The target is a bacterial RidA family protein.

Target sequence: MAVDRLDPATLASPVMNLYSQVAIASPGSRLVAIAGQVALDARGALVGEGDLGAQAEQAFRNLRAGLEAAGGTPADLLKYTIHVVDSDPSMIGPVFEAARRAFDGELPLVPSTWLGVAALGLPEWLIEVDGLASVD

Starting nanobody sequence: EVQLVESGGGLVQAGGSLRLSCAASGFTDSKYTYYWYRQAPGKEREWVAAIDYDGYTLYADSVKGRFTISRDNSKNTVYLQMNSLKPEDTAVYYCNVGVDKDGYYSIDYWGQGTQVTVSS

Computed backbone of the complex, before any changes:
Amino acid sequence: MAVDRLDPATLASPVMNLYSQVAIASPGSRLVAIAGQVALDARGALVGEGDLGAQAEQAFRNLRAGLEAAGGTPADLLKYTIHVVDSDPSMIGPVFEAARRAFDGELPLVPSTWLGVAALGLPEWLIEVDGLASVD
Amino acid sequence: EVQLVESGGGLVQAGGSLRLSCAASGFTDSKYTYYWYRQAPGKEREWVAAIDYDGYTLYADSVKGRFTISRDNSKNTVYLQMNSLKPEDTAVYYCNVGVDKDGYYSIDYWGQGTQVTVSS
């Protein structure tokens, strides 16, 4: 296990049990940064046009693919950041459900940040997810 | 074994109200987030509302202002008060619980569902 996770008593309990407050890399591990992932498949085609849930699932699958390309597993995630166009709290449930599907029903509880943004790189992109991991 | 049992569904006229219940059993010492989902015929299951152990709530936009989720931690029961019901709310409603499983948030525990039918 490359990453330790904790919720210190000096911080609020994680809201909705959707994340951990702190993640700690193992000594000697390699820090991996994963670029922001949008809902493009490996050929560069958009998956789920106009469909936030479908785009979220593909974006998280791409995050997982980047992690695996670095030799990591989901247990190696340190943090991810979610950028959602025109964010509303009603989107949180569907996006995390899509993330869980992308991770085969077991989304790691790691630090996460949710941000609403006015736009992403192209107007058809509704969500973008980047991440950090600790591998080796 | 974890079990979730939904009840309170039925037939109601548009504009009416129903209160759904979900009784949870078989959980050991964990704090849980409860979810309500629904599935209309021919559609994918969709999230409706959630409540965490501390009482924070989230709602789908389609039900905001009409539905209220609540919980009674002493009975391990979650409720969904559904007001101003519309024919579009017709679906099987499912209760679901997310739990921490070895550092992963798992939502593999589902109830059998309760039917809600809203007639015009």
């Amino acid at each position: 296990m490359a990453v330790d996770r904790l919720d210190p008593a000096t911080l609020a309990s994680p809201v909705m049990n959707l994340y951990s407050q702190v993640a700690i890399a193992s000594p000697g591990s390699r820090l991996v940064a994963i670029a922001g992932q949008v809902a493009l498949d490996a050929r560069g085609a958009l998956v789920g046009e106009g469909d936030l849930g479908a785009q979220a699932e593909q974006a998280f699958r791409n995050l997982r693919a980047g992690l695996e390309a670095a030799g990591g597993t989901p247990a190696d995630l340190l943090k991810y950041t979610i950028h959602v166009v025109d964010s509303d709290p009603s989107m949180i449930g569907p996006v995390f459900e899509a993330a869980r599907r992308a991770f085969d029903g077991e989304l790691p509880l790691v630090p996460s940040t949710w941000l609403g943004v006015a736009a992403l790189g192209l107007p058809e992109w509704l969500i973008e997810v980047d991440g950090l991991a600790s591998v080796d | 074994e974890v079990q979730l049992v939904e009840s309170g569904g039925g037939l109601v006229q548009a504009g009416g109200s129903l209160r759904l219940s979900c009784a949870a059993s078989g959980f050991t010492d964990s704090k849980y987030t409860y979810y309500w989902y629904r599935q209309a015929p021919g559609k994918e299951r969709e999230w409706v509302a959630a409540i965490d152990y501390d009482g924070y709530t989230l709602y789908a936009d389609s039900v905001k202002g009409r539905f209220t989720i609540s919980r009674d931690n002493s009975k391990n029961t979650v409720y969904l008060q559904m007001n101003s019901l519309k024919p579009e709310d017709t679906a099987v409603y499912y209760c679901n619980v997310g739990v921490d499983k070895d550092g992963y948030y798992s939502i593999d525990y589902w109830g059998q569902g309760t039917q809600v039918t809203v007639s015009s």

All structures and effects on binding described here are computational predictions, not measurements.

## Round 1: L58→F/S106→G

The predicted verdict on L58→F/S106→G is impaired binding, so the starting design is kept. Binder L58, in CDR2, rests against target M16 and I92, while S106, in CDR3, only grazes target G105. The variant cannot be placed reliably on the target; a bulkier ring or a more flexible loop could be responsible.

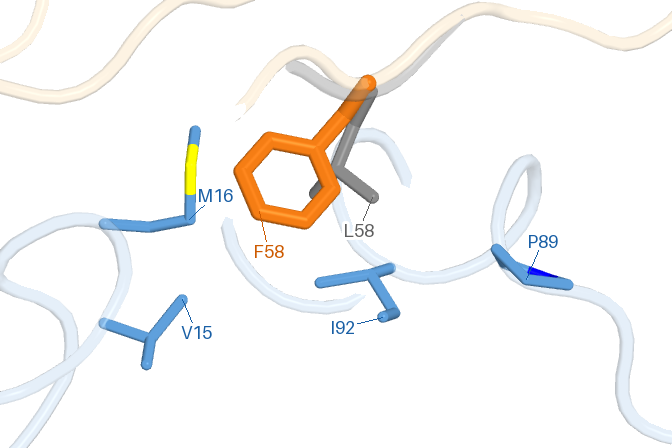
L58→F overlaid on the earlier pose, with the old side chain gray, the new one orange, and target V15, M16, P89 and I92 blue. Here and below, any dashes link polar atoms that lie close in one sampled model; the text goes by what most predictions agree on, which may be fewer bonds.

## Round 2: Y105→L

The Y105→L mutant looks like an improvement in predicted binding and becomes the best design so far. This CDR3 residue loses contact with target L18 but still meets target R100 and L109, and keeps its backbone hydrogen bond to target L107. A smaller aliphatic side chain may fit more comfortably, although it makes no new contact to explain the gain.

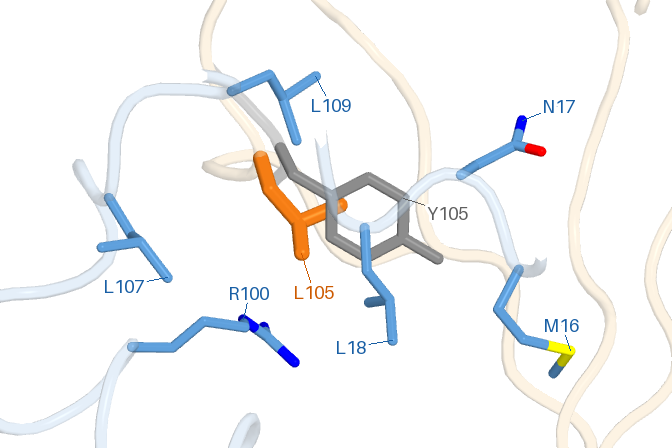
Y105→L beside target L18, R100, L107 and L109.

## Round 3: D52→V/G103→F

Following D52→V/G103→F, the complex shows greatly impaired predicted binding. Binder D52, in CDR2, hydrogen-bonds to the backbone of target M16, and G103, in CDR3, pairs backbone to backbone with target L109. No dependable pose emerges for the variant. Valine cannot make the side-chain bond, and phenylalanine may crowd a position suited to glycine.

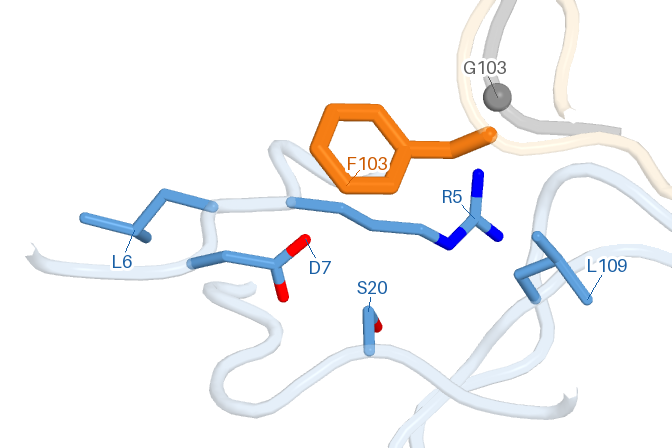
G103→F near target R5, L6, D7, S20 and L109.

## Round 4: Y56→H/S106→T

Predicted binding improves after Y56→H/S106→T, and both mutations are carried forward. Histidine preserves the CDR2 contact with target V15, while threonine settles against target E106, which serine only brushed. Binder L105 gains packing with target L107 but loses target R100, and framework W47 loses target S90. Threonine's extra methyl group may help, but neither mutation is tested alone.

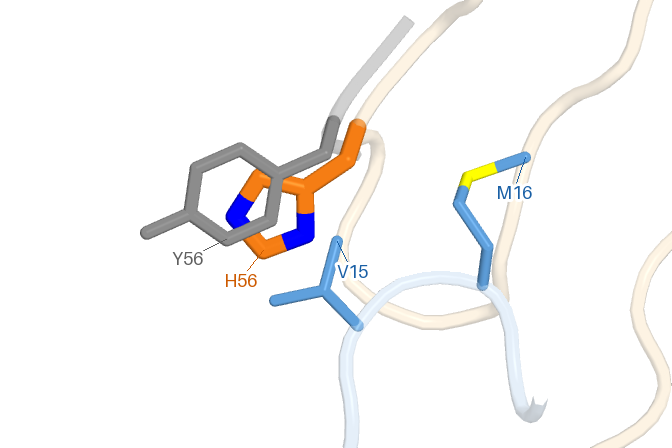
Y56→H beside target V15 and M16.

## Round 5: Y104→F/L105→M

For Y104→F/L105→M, the computed verdict is improved binding, making this the best design so far. Binder residue 104 trades a hydrogen bond to the backbone of target A75 for packing against that residue, and stays against target P74, E106, L107 and P108. Methionine, longer and more flexible than leucine, restores contact with target R100. Binder T33 also gains a backbone hydrogen bond to target N17. Better nonpolar fit is plausible, though the credit belongs to the pair.

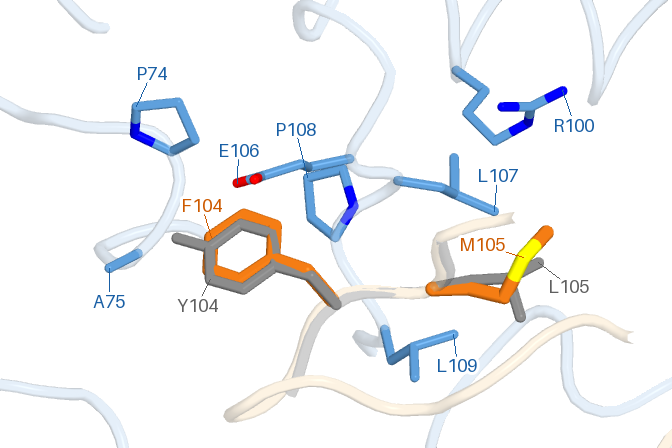
Y104→F/L105→M among target P74, A75, R100 and E106 to L109.

## Round 6: D52→T/F104→R

The D52→T/F104→R mutant looks like a large step backward in predicted binding. It has no trustworthy pose, so only the former contacts offer clues. Threonine may not reproduce the hydrogen bond from binder D52 to target M16, and arginine brings a charge where a ring lay against target P74, A75 and P108.

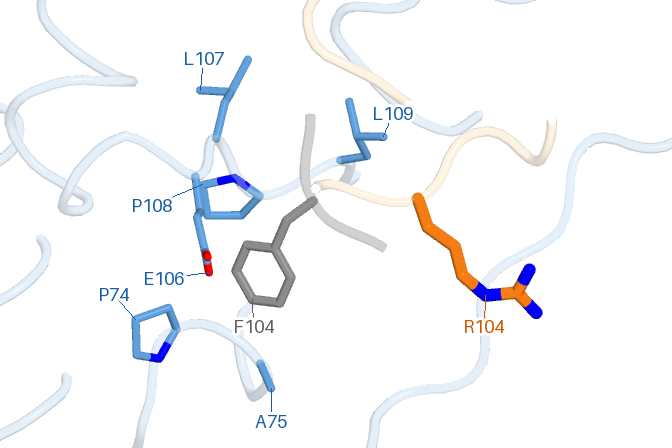
F104→R overlaid on the earlier pose, near target P74, A75 and E106 to L109.

## Round 7: L58→I/M105→K

Following L58→I/M105→K, modelled binding is severely impaired. The variant's placement is uncertain. Lysine would put a positive charge near target R100 and the nonpolar L107 and L109, all contacted by methionine. Isoleucine branches nearer the backbone than leucine and may also fit less well against target M16 and I92.

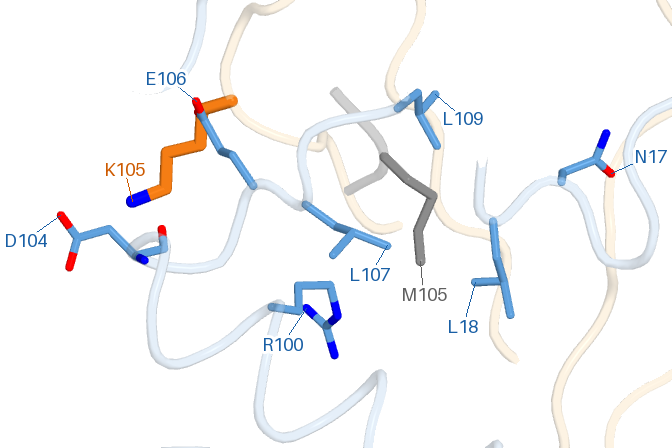
M105→K overlaid on the earlier pose, near target L18, R100, L107 and L109.

## Round 8: D52→L/D100→L

Predicted binding deteriorates sharply after D52→L/D100→L. Binder D52 ordinarily meets target M16, and binder D100, in CDR3, meets target L109, but the variant finds no reliable arrangement. Although both partners are hydrophobic, leucine cannot hydrogen-bond to the target M16 backbone, which may account for part of the loss.

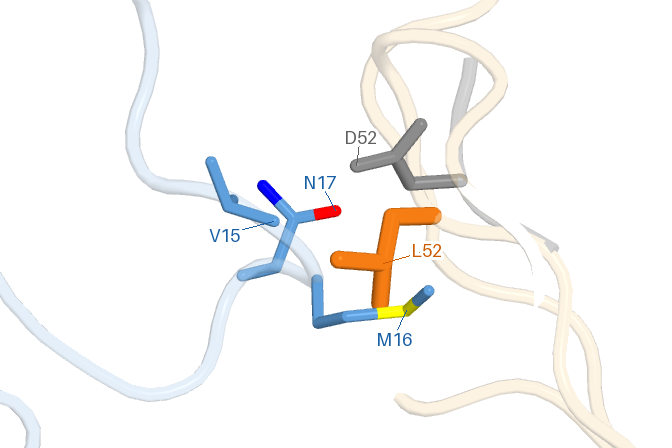
D52→L overlaid on the earlier pose, beside target V15, M16 and N17.

## Round 9: M105→W/T106→S

The predicted verdict on M105→W/T106→S is much weaker binding. Tryptophan keeps methionine's partners and adds target L18, but serine retains only a glancing contact with target E106, and binder T33 loses its backbone hydrogen bond to target N17. The large ring may displace neighbouring parts of the interface, so an added contact need not mean a better fit.

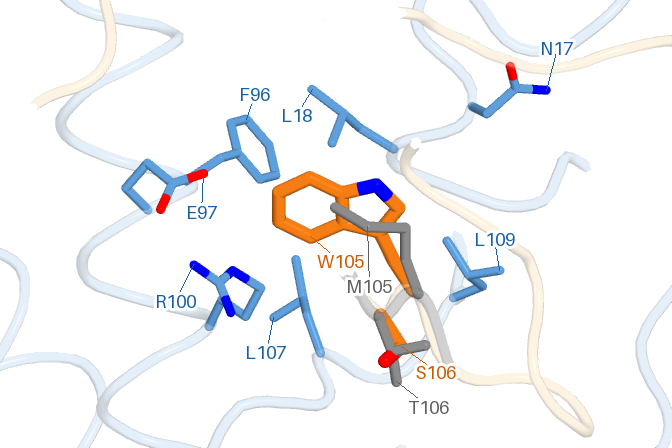
M105→W/T106→S near target N17, L18, R100, L107 and L109.

## Round 10: Y35→M/Y59→N

The Y35→M/Y59→N mutant looks about equivalent in predicted binding and is not adopted. Binder Y35, in CDR1, only skims target M16 and L18, and methionine makes no persistent contact. Binder residue 59, in CDR2, grazes target S90 either way. New packing of binder T33 on target N17 and binder L58 on target P89 brings no evident benefit.

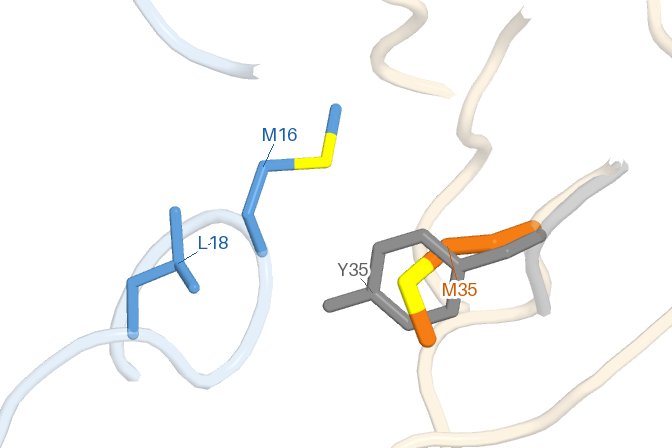
Y35→M near target M16 and L18.

## Round 11: L58→V/G103→L

Following L58→V/G103→L, the complex shows far poorer predicted binding. No credible pose is available to explain why. Valine may be too short to reach target M16 and I92, while leucine in place of glycine could disturb the backbone pairing with target L109.

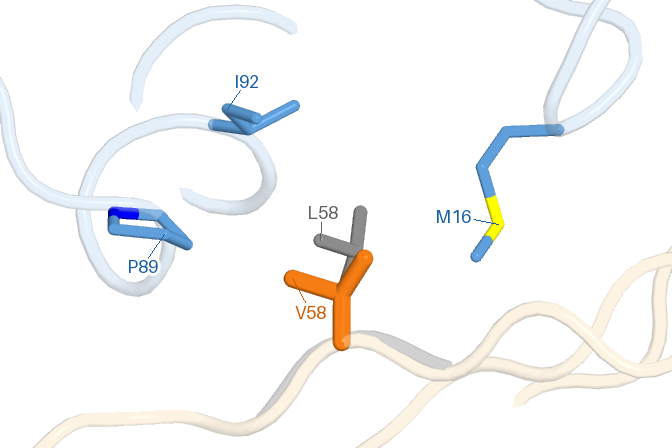
L58→V overlaid on the earlier pose, beside target M16, P89 and I92.

## Round 12: M105→V/T106→S

Computed binding deteriorates greatly after M105→V/T106→S. Valine keeps the backbone bond to target L107 but packs only against target L109. Binder T33 loses its hydrogen bonds to target N17, and binder D108 approaches the similarly charged target E106. Since serine still lies against target E106 here, valine's short reach is the likelier cause.

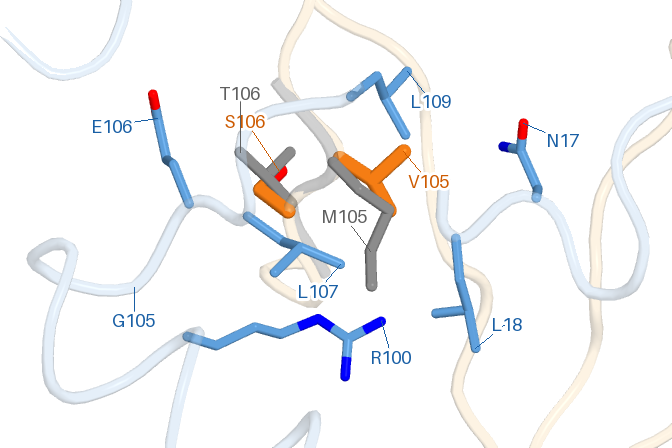
M105→V/T106→S near target N17, R100, E106, L107 and L109.

## Round 13: Y59→P

For Y59→P, the modelled verdict is impaired binding. Proline, like tyrosine, scarcely meets target S90, but binder W47 loses its contact with target P94. Given that asparagine is tolerated here in round 10, proline's constrained backbone probably matters more than the missing ring.

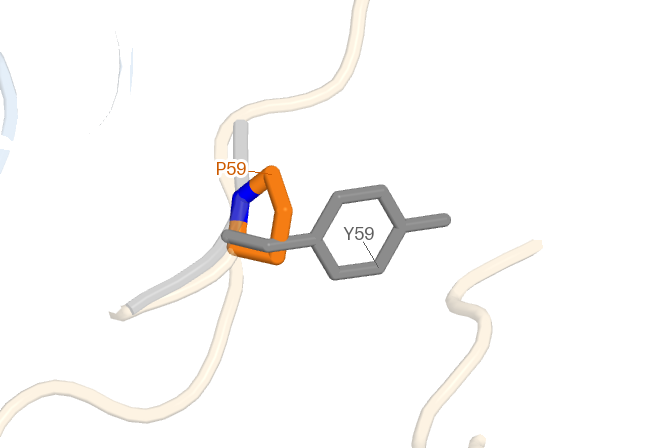
Y59→P, with no target residue near enough to be drawn.

## Round 14: Y32→F/T106→D

The Y32→F/T106→D mutant looks like a step backward in predicted binding. Either ring at CDR1 position 32 only brushes target N17. Aspartate, however, gives up threonine's contact with target E106, plausibly because the two negative charges repel. Binder M105 also exchanges its contact with target R100 for one with target N17.

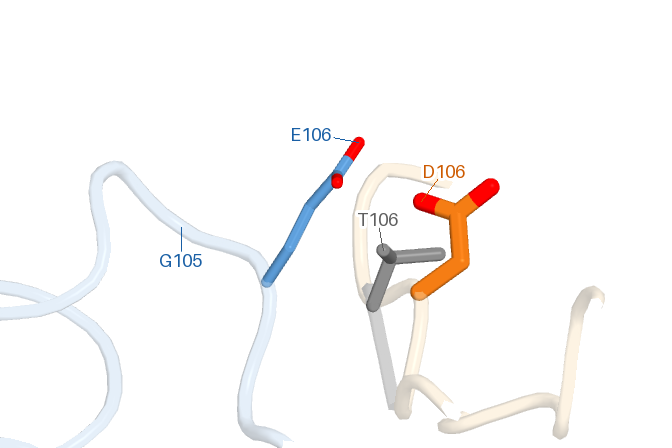
T106→D beside target G105 and E106.

## Round 15: F104→V/M105→T

Following F104→V/M105→T, predicted binding is severely impaired. Valine reaches only target A75 and E106, and threonine loses methionine's packing and the backbone bond to target L107. Binder T106 and I107 lose their packing too, suggesting that the shorter side chains let CDR3 loosen. A new salt bridge from binder D108 to target R100 and renewed contact of binder W47 with target S90 do not compensate.

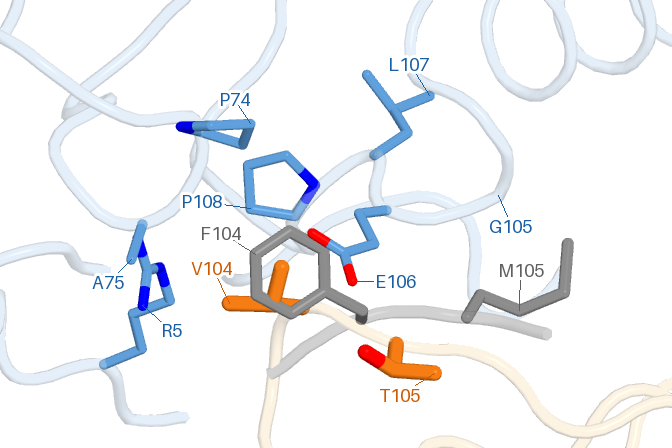
F104→V/M105→T near target P74, A75 and G105 to P108.

## What the predictions favor

The best design overall carries Y56→H/Y104→F/Y105→M/S106→T. Its interface is modelled with confidence, and it is predicted to bind far better than the starting nanobody.

Final sequence: EVQLVESGGGLVQAGGSLRLSCAASGFTDSKYTYYWYRQAPGKEREWVAAIDYDGHTLYADSVKGRFTISRDNSKNTVYLQMNSLKPEDTAVYYCNVGVDKDGFMTIDYWGQGTQVTVSS

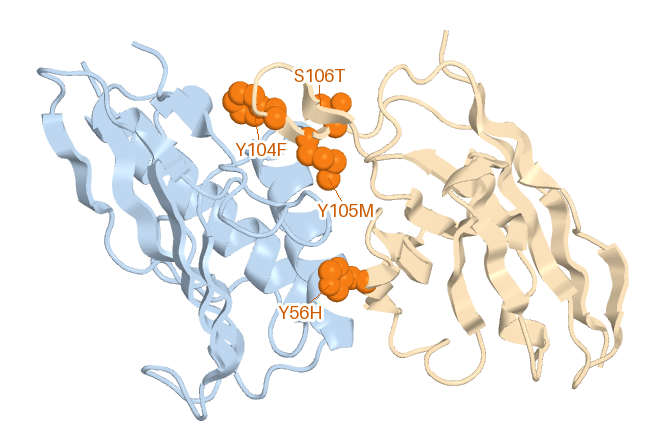
The final complex, with the target pale blue, the binder pale orange and the side chains that differ from the start as orange spheres.

The predictions favor a CDR3 that lies along target E106 to L109, held by backbone hydrogen bonds from binder G103 and M105. They prefer an aromatic ring at binder position 104, a flexible, medium-sized nonpolar side chain at 105, and threonine at 106. Around target V15 and M16, the favored binder keeps hydrogen bonding through T33 and D52 and packing through H56 and L58. Its framework Y37 and W47 cover the target helix bearing P94 and E97, and its K64 forms a salt bridge with target D88, although these framework positions are untested.

Most unfavorable mutations come in pairs, so individual blame is tentative. With that caution, the predictions argue against replacing binder D52, L58 or G103, placing charges at 104 to 106, using short branched residues at 104 or 105, or putting a bulky ring at 105. Proline at binder position 59 is disfavored even on its own.